# Mutating a nanobody against a bacterial Amphi-Trp domain

The starting design was a 126-residue nanobody directed at a bacterial Amphi-Trp domain-containing protein. All structures and binding effects described here were computed, not measured.

Target sequence: MEKGREFEHRSLQDGNSIGGYLRALADGFERGELTFKGNGSSLTLNPGSLLEFTLRVESVGDHRRLVLTTEWSERSTTPAPDDLRIGQ

Starting nanobody: QVQLVESGGGLVQPGGSLRLSCAASGSISRYSLRGWYRQAPGKQRELVAHISSDGYITYADSVKGRFTISRDNAKNTVYLQMNSLKPEDTAVYYCNEIVFGDEPGTIYLGGEYQSWGQGTQVTVSS

Numbering is sequential along each chain, and residues belong to the nanobody unless assigned to the target.

The nanobody lay across a helix and a neighbouring strand of the target. Its CDR3 loop paired with that strand, backbone to backbone, through Gly105, Ile107 and Leu109. The side chains of Phe100, Ile107 and Leu109 covered a largely nonpolar patch that included target Tyr21, Ala24, Leu25 and Phe36. Along the helix, Tyr31 of CDR1 hydrogen-bonded to target Asp27, and Thr58 of CDR2 to target Asn16.

## 1. G105D

G105D ranked worse than the starting design. Gly105 had made backbone hydrogen bonds with target Asp27 and Thr35, but the mutant could not be placed reliably. Crowding may have been responsible, perhaps compounded by charge repulsion from target Asp27.

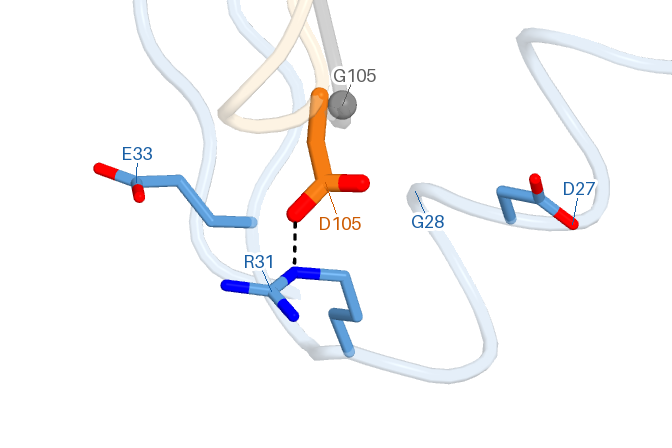
G105D beside target Asp27, Gly28, Arg31 and Glu33, with the old side chain gray, the new one orange and target residues blue. Each close-up shows one of several predicted models, with close polar atoms joined by dashes; the description keeps to bonds found in a majority of the models.

## 2. L33E + Y108E

L33E + Y108E was less likely to bind, by the model, than the starting design. Leu33 in CDR1 had rested against target Asn16, and Tyr108 in CDR3 against target Lys37. With both replaced by charged glutamates, no dependable binding mode emerged, and their separate effects could not be judged.

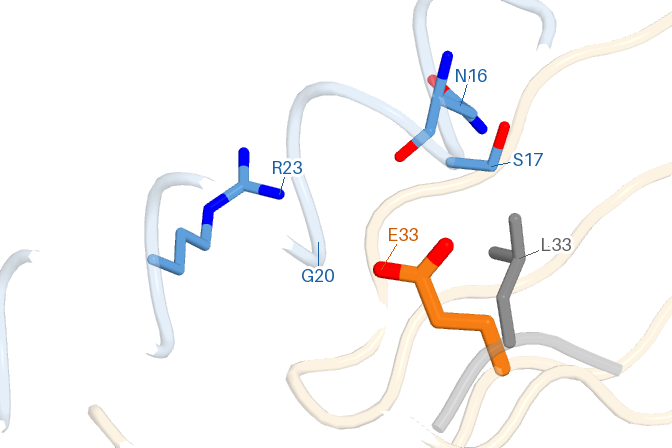
L33E, overlaid on the earlier design's pose, with target Asn16, Ser17, Gly20 and Arg23.

## 3. L33I

L33I was predicted to be tolerated, with no clear gain, and the starting design remained the running best. Isoleucine, a hydrophobic isomer of leucine, still touched target Asn16 and also reached Ser17. Elsewhere, Tyr56 gained a backbone hydrogen bond to target Asn16, while Gly105 lost its bond to target Asp27.

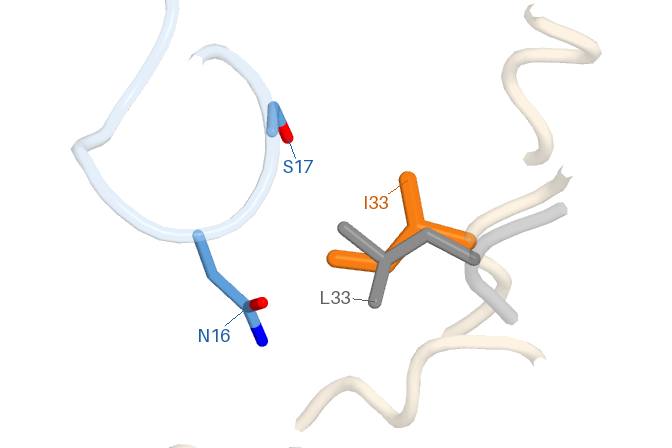
L33I next to target Asn16 and Ser17.

## 4. D54E

D54E ranked better and became the running best. Asp54 in CDR2 had made no lasting contact, whereas glutamate, one methylene longer, lay against target Arg23. The extra reach probably brought its negative charge closer to that positive side chain. Arg30 also gained a salt bridge to target Asp27 and Tyr31 packed more broadly on the helix, although Thr58 lost its hydrogen bond.

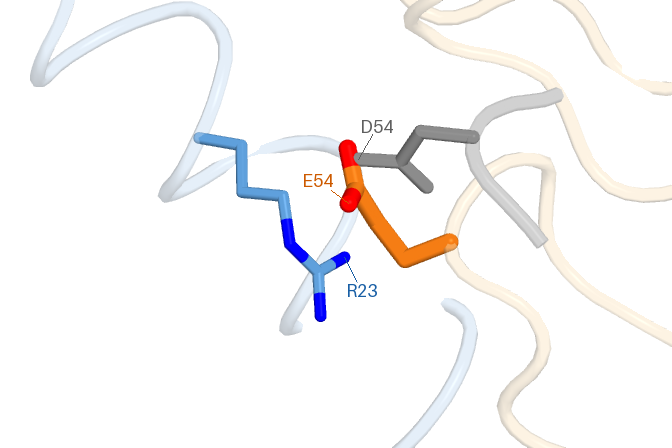
D54E with target Arg23.

## 5. I98Q

Adding I98Q was predicted to be advantageous, and it was carried forward with D54E. Ile98 in CDR3 had not engaged the target consistently, but glutamine hydrogen-bonded to target Tyr21. Its amide plausibly supplied a partner for the tyrosine hydroxyl, which a hydrocarbon cannot do. The bond from Thr58 to target Asn16 also returned.

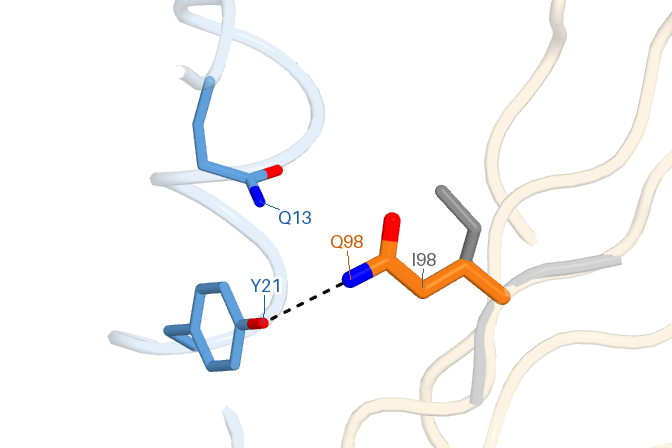
I98Q with target Gln13 and Tyr21.

## 6. T58I + G105L

Relative to the running best, T58I + G105L was expected to hurt. Ile58 traded a hydrogen bond with target Asn16 for packing against target Asp14 and Asn16. Leu105 leaned on target Asp27 and Arg31 but no longer paired with target Thr35, and Gln98 lost its bond. A new salt bridge from Glu103 to target Arg31 apparently did not compensate. Either mutation could have caused the decline.

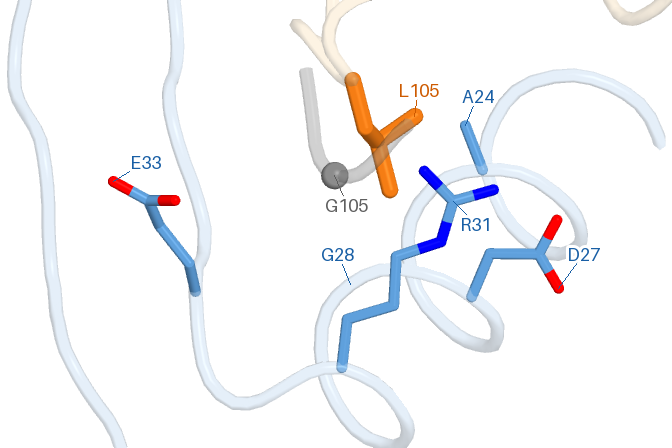
G105L among target Ala24, Asp27, Gly28, Arg31 and Glu33.

## 7. I107F

I107F ranked far worse. Ile107 had nestled among target Ala24, Leu25, Leu34 and Phe36 while its backbone paired with the strand. The mutant had no trustworthy placement, suggesting that a rigid aromatic ring did not fit this hollow, despite being hydrophobic.

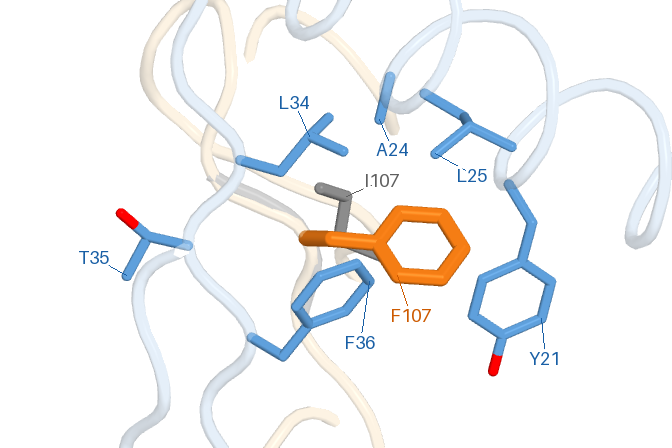
I107F with target Tyr21, Ala24, Leu25, Leu34, Thr35 and Phe36.

## 8. Y108S

Y108S ranked about level with the running best and was not kept. Tyrosine had lain along target Lys37, which the small serine only grazed, while Asp102 gained a salt bridge to that lysine. The ring therefore seemed dispensable, or its loss was offset.

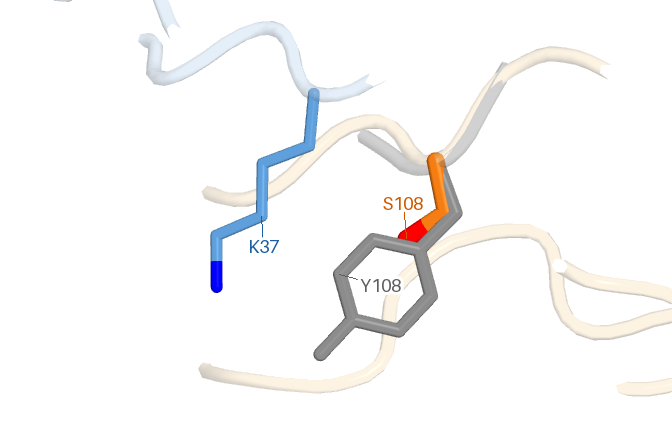
Y108S beside target Lys37.

## 9. F100Y

F100Y made the nanobody less likely to bind, by the model. Phe100 had covered target Ser17, Gly20 and Tyr21, and tyrosine kept only the latter two. Tyr31 also drew away from target Arg23, though it gained a hydrogen bond to target Asp27. The added hydroxyl may have kept the ring from lying snugly against the helix.

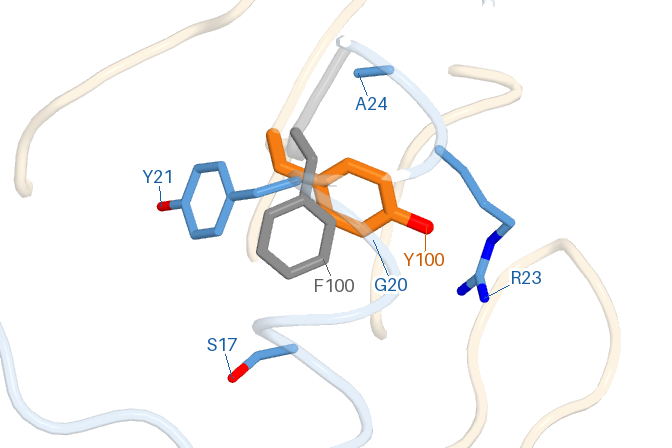
F100Y with target Ser17, Gly20, Tyr21, Arg23 and Ala24.

## 10. L109K

L109K was predicted to be severely damaging. Leu109 had sat among target Phe7, His9, Tyr21 and Phe36. Lysine preserved the backbone pairing and hydrogen-bonded to target Asn39, but of that aromatic cluster it touched only Phe7. Thr58 and Gln98 lost their hydrogen bonds too. A charged group was probably a poor substitute for nonpolar packing here.

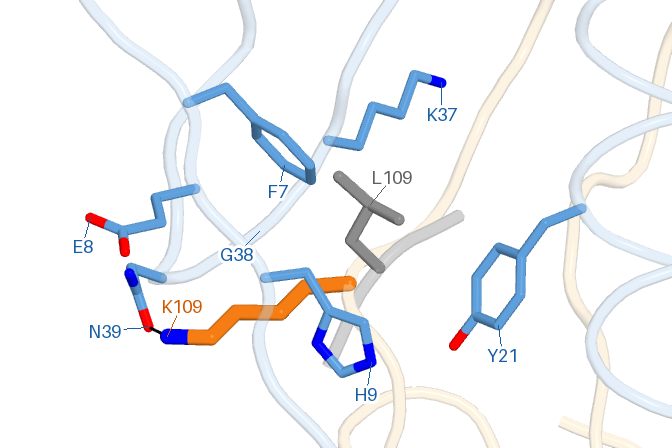
L109K with target Phe7, Glu8, His9, Tyr21, Lys37, Gly38 and Asn39.

## 11. S29A + L109F

S29A + L109F was expected to help, and both mutations joined the running best. Position 29 in CDR1 had no persistent target contact as either serine or alanine. Phe109 retained all of leucine's partners, and Thr106 gained packing against target Thr35. A larger ring might fill the aromatic cluster more fully, but neither mutation was tested alone, so the credit belonged to the pair.

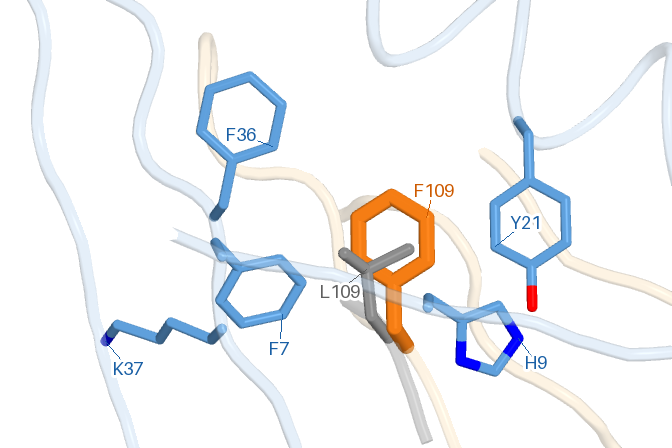
L109F with target Phe7, His9, Tyr21, Phe36 and Lys37.

## 12. L33I

On this new background, L33I left the ranking essentially unchanged and was set aside. Leucine now touched target Asn16 and Ser17, and isoleucine only Asn16, the reverse of mutant 3. Contact with that serine thus seemed to matter little.

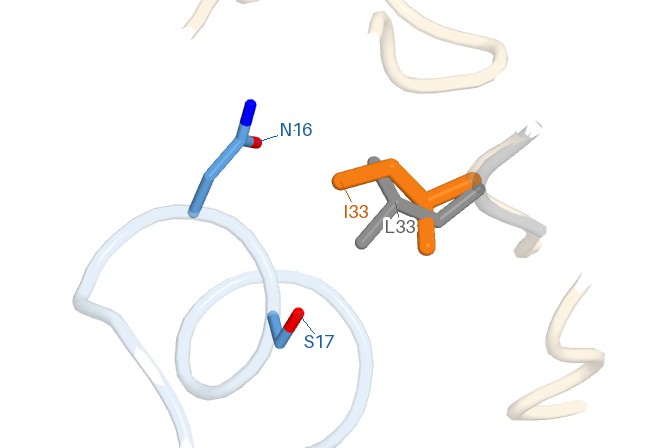
L33I alongside target Asn16 and Ser17.

## 13. G110L

With G110L, the nanobody was much less likely to bind, by the model. Gly110, just past the paired stretch of CDR3, had only brushed target His9 and Tyr21. Leu110 made a backbone hydrogen bond to target His9 and packed against target Asn39, while Thr106 slipped off target Thr35. These contacts hardly explained so large a fall. The loop may have needed a backbone shape that glycine adopts most easily.

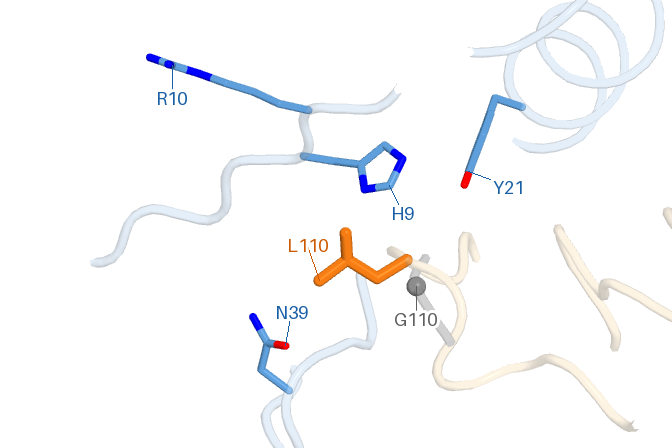
G110L with target His9, Arg10, Tyr21 and Asn39.

## 14. H50N + G110D

H50N + G110D ranked far below the running best. In CDR2, Asn50 kept histidine's hydrogen bond to target Asp14 and added one to target Asn16. Asp110 bonded to target His9 and Asn39 and lay against target Gly38. These gains did not account for the result. Losing glycine was a plausible cause, given mutant 13, although H50N may have contributed.

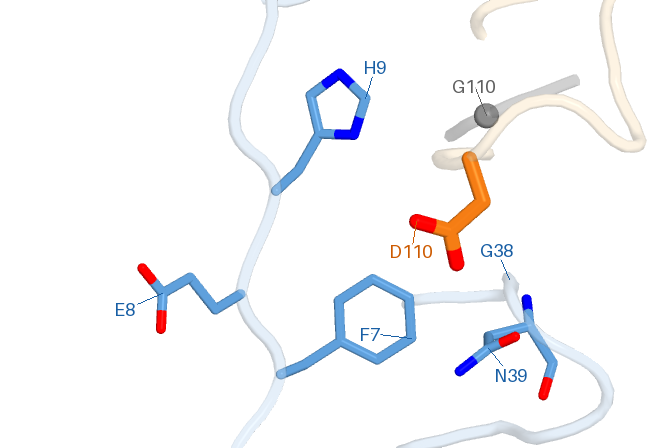
G110D with target Phe7, Glu8, His9, Gly38 and Asn39.

## 15. Y56R + G105F

Y56R + G105F was expected to hurt badly. Tyr56 in CDR2 had packed against target Arg23, so arginine placed like charges together, and the backbone bond to target Asn16 disappeared. His50 and Glu54 also lost contacts. Phe105 spread over target Asp27, Arg31 and Glu33, keeping the strand pairing but losing the backbone bond to target Asp27. Repulsion and crowding were both possible causes.

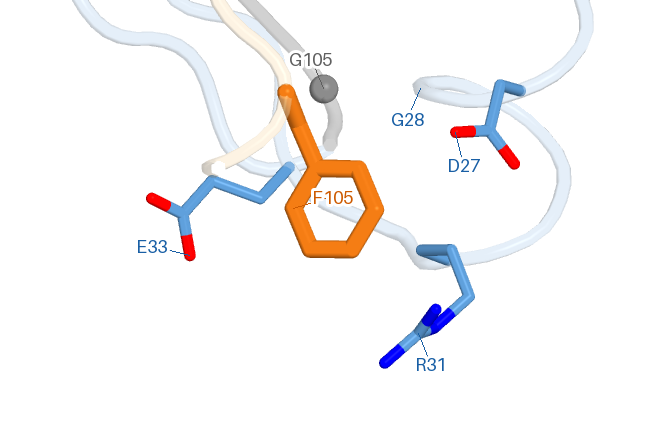
G105F with target Asp27, Gly28, Arg31 and Glu33.

## 16. G101L

G101L was predicted to be damaging. Gly101 in CDR3 had made only glancing contact with target Ala24. Leucine pressed against target Ala24 and Asp27, while Tyr31 lost its packing on that aspartate. The new side chain may have intruded on space that its neighbours needed.

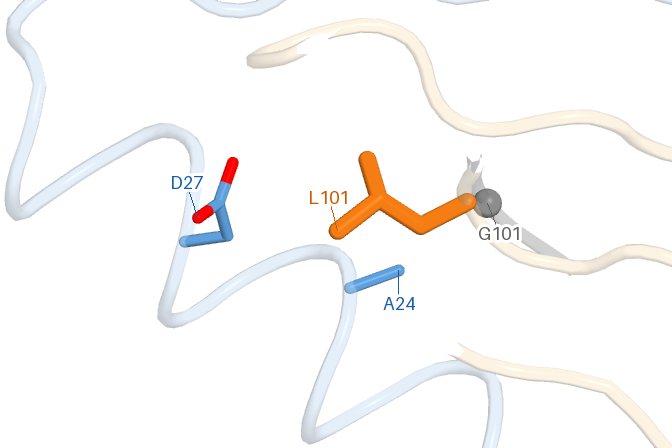
G101L beside target Ala24 and Asp27.

## 17. G101V

G101V ranked far worse than the running best. Valine packed against target Ala24 with no other change in contacts, which left the penalty unexplained. Together with G101L, this suggested a need for glycine's smallness or flexibility. Valine branches next to the backbone and may have restricted the loop especially severely.

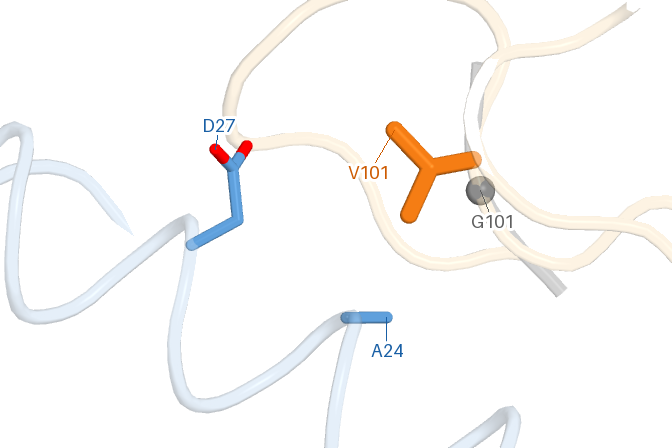
G101V next to target Ala24 and Asp27.

## 18. G105P

The predicted damage from G105P was large. Proline touched target Asp27, Gly28 and Arg31 and still paired with target Thr35. However, it has no backbone NH to donate, and the hydrogen bond to target Asp27 was lost, as was the packing of Pro104 against target Arg31. Every mutant that replaced Gly105 had fared worse, consistent with a tight turn that left little room for a side chain.

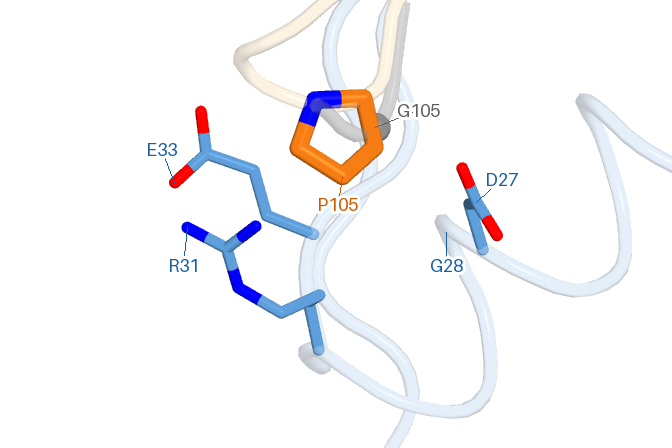
G105P with target Asp27, Gly28, Arg31 and Glu33.

## 19. S52W

By the model, S52W made binding far less likely. Ser52 in CDR2 had scarcely reached target Asn16, whereas tryptophan lay across target Asn16, Gly20 and Arg23. Leu33 lost its packing and His50 its hydrogen bond to target Asp14. The bulky ring probably wedged these neighbours away from the target.

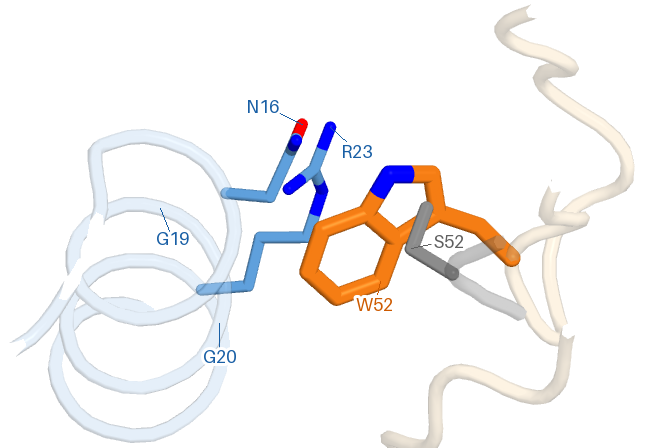
S52W with target Asn16, Gly19, Gly20 and Arg23.

## The best design overall

Mutant 11, carrying S29A + D54E + I98Q + L109F, ranked far better than the starting design. Its interface was predicted with confidence and included a salt bridge from Glu54 to target Arg23.

Final nanobody: QVQLVESGGGLVQPGGSLRLSCAASGSIARYSLRGWYRQAPGKQRELVAHISSEGYITYADSVKGRFTISRDNAKNTVYLQMNSLKPEDTAVYYCNEQVFGDEPGTIYFGGEYQSWGQGTQVTVSS

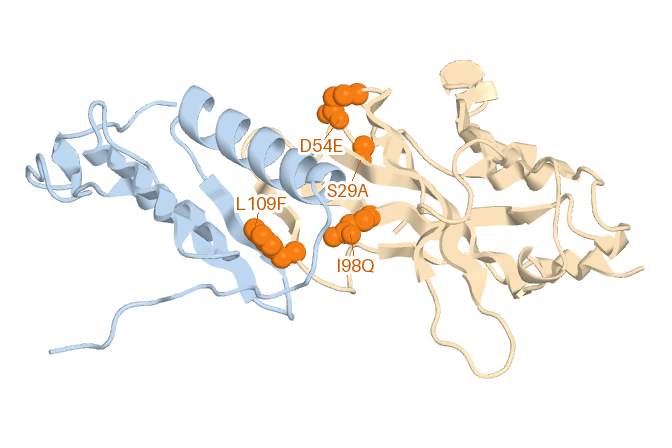
The whole final complex, with the target pale blue, the nanobody pale orange and side chains that differ from the start as orange spheres.

## What this target wants from a binder

The predictions favored a CDR3 paired with the target strand at Thr35 and Lys37, with well-fitted nonpolar side chains beside it. These were phenylalanine at position 100 against the helix, isoleucine at 107 in the hollow, and phenylalanine or leucine at 109 in the aromatic cluster. Around this core, they favored glutamate at 54 to reach target Arg23 and glutamine at 98 to bond with target Tyr21. Position 33 tolerated isoleucine, and 108 tolerated serine.

The predictions argued against a ring at 107, an added hydroxyl at 100, lysine at 109 and great bulk at 52. Positive charge beside target Arg23 was also suspect, though never tested alone. Finally, they favored keeping glycine at 101, 105 and 110, where replacements often added contacts yet always ranked worse.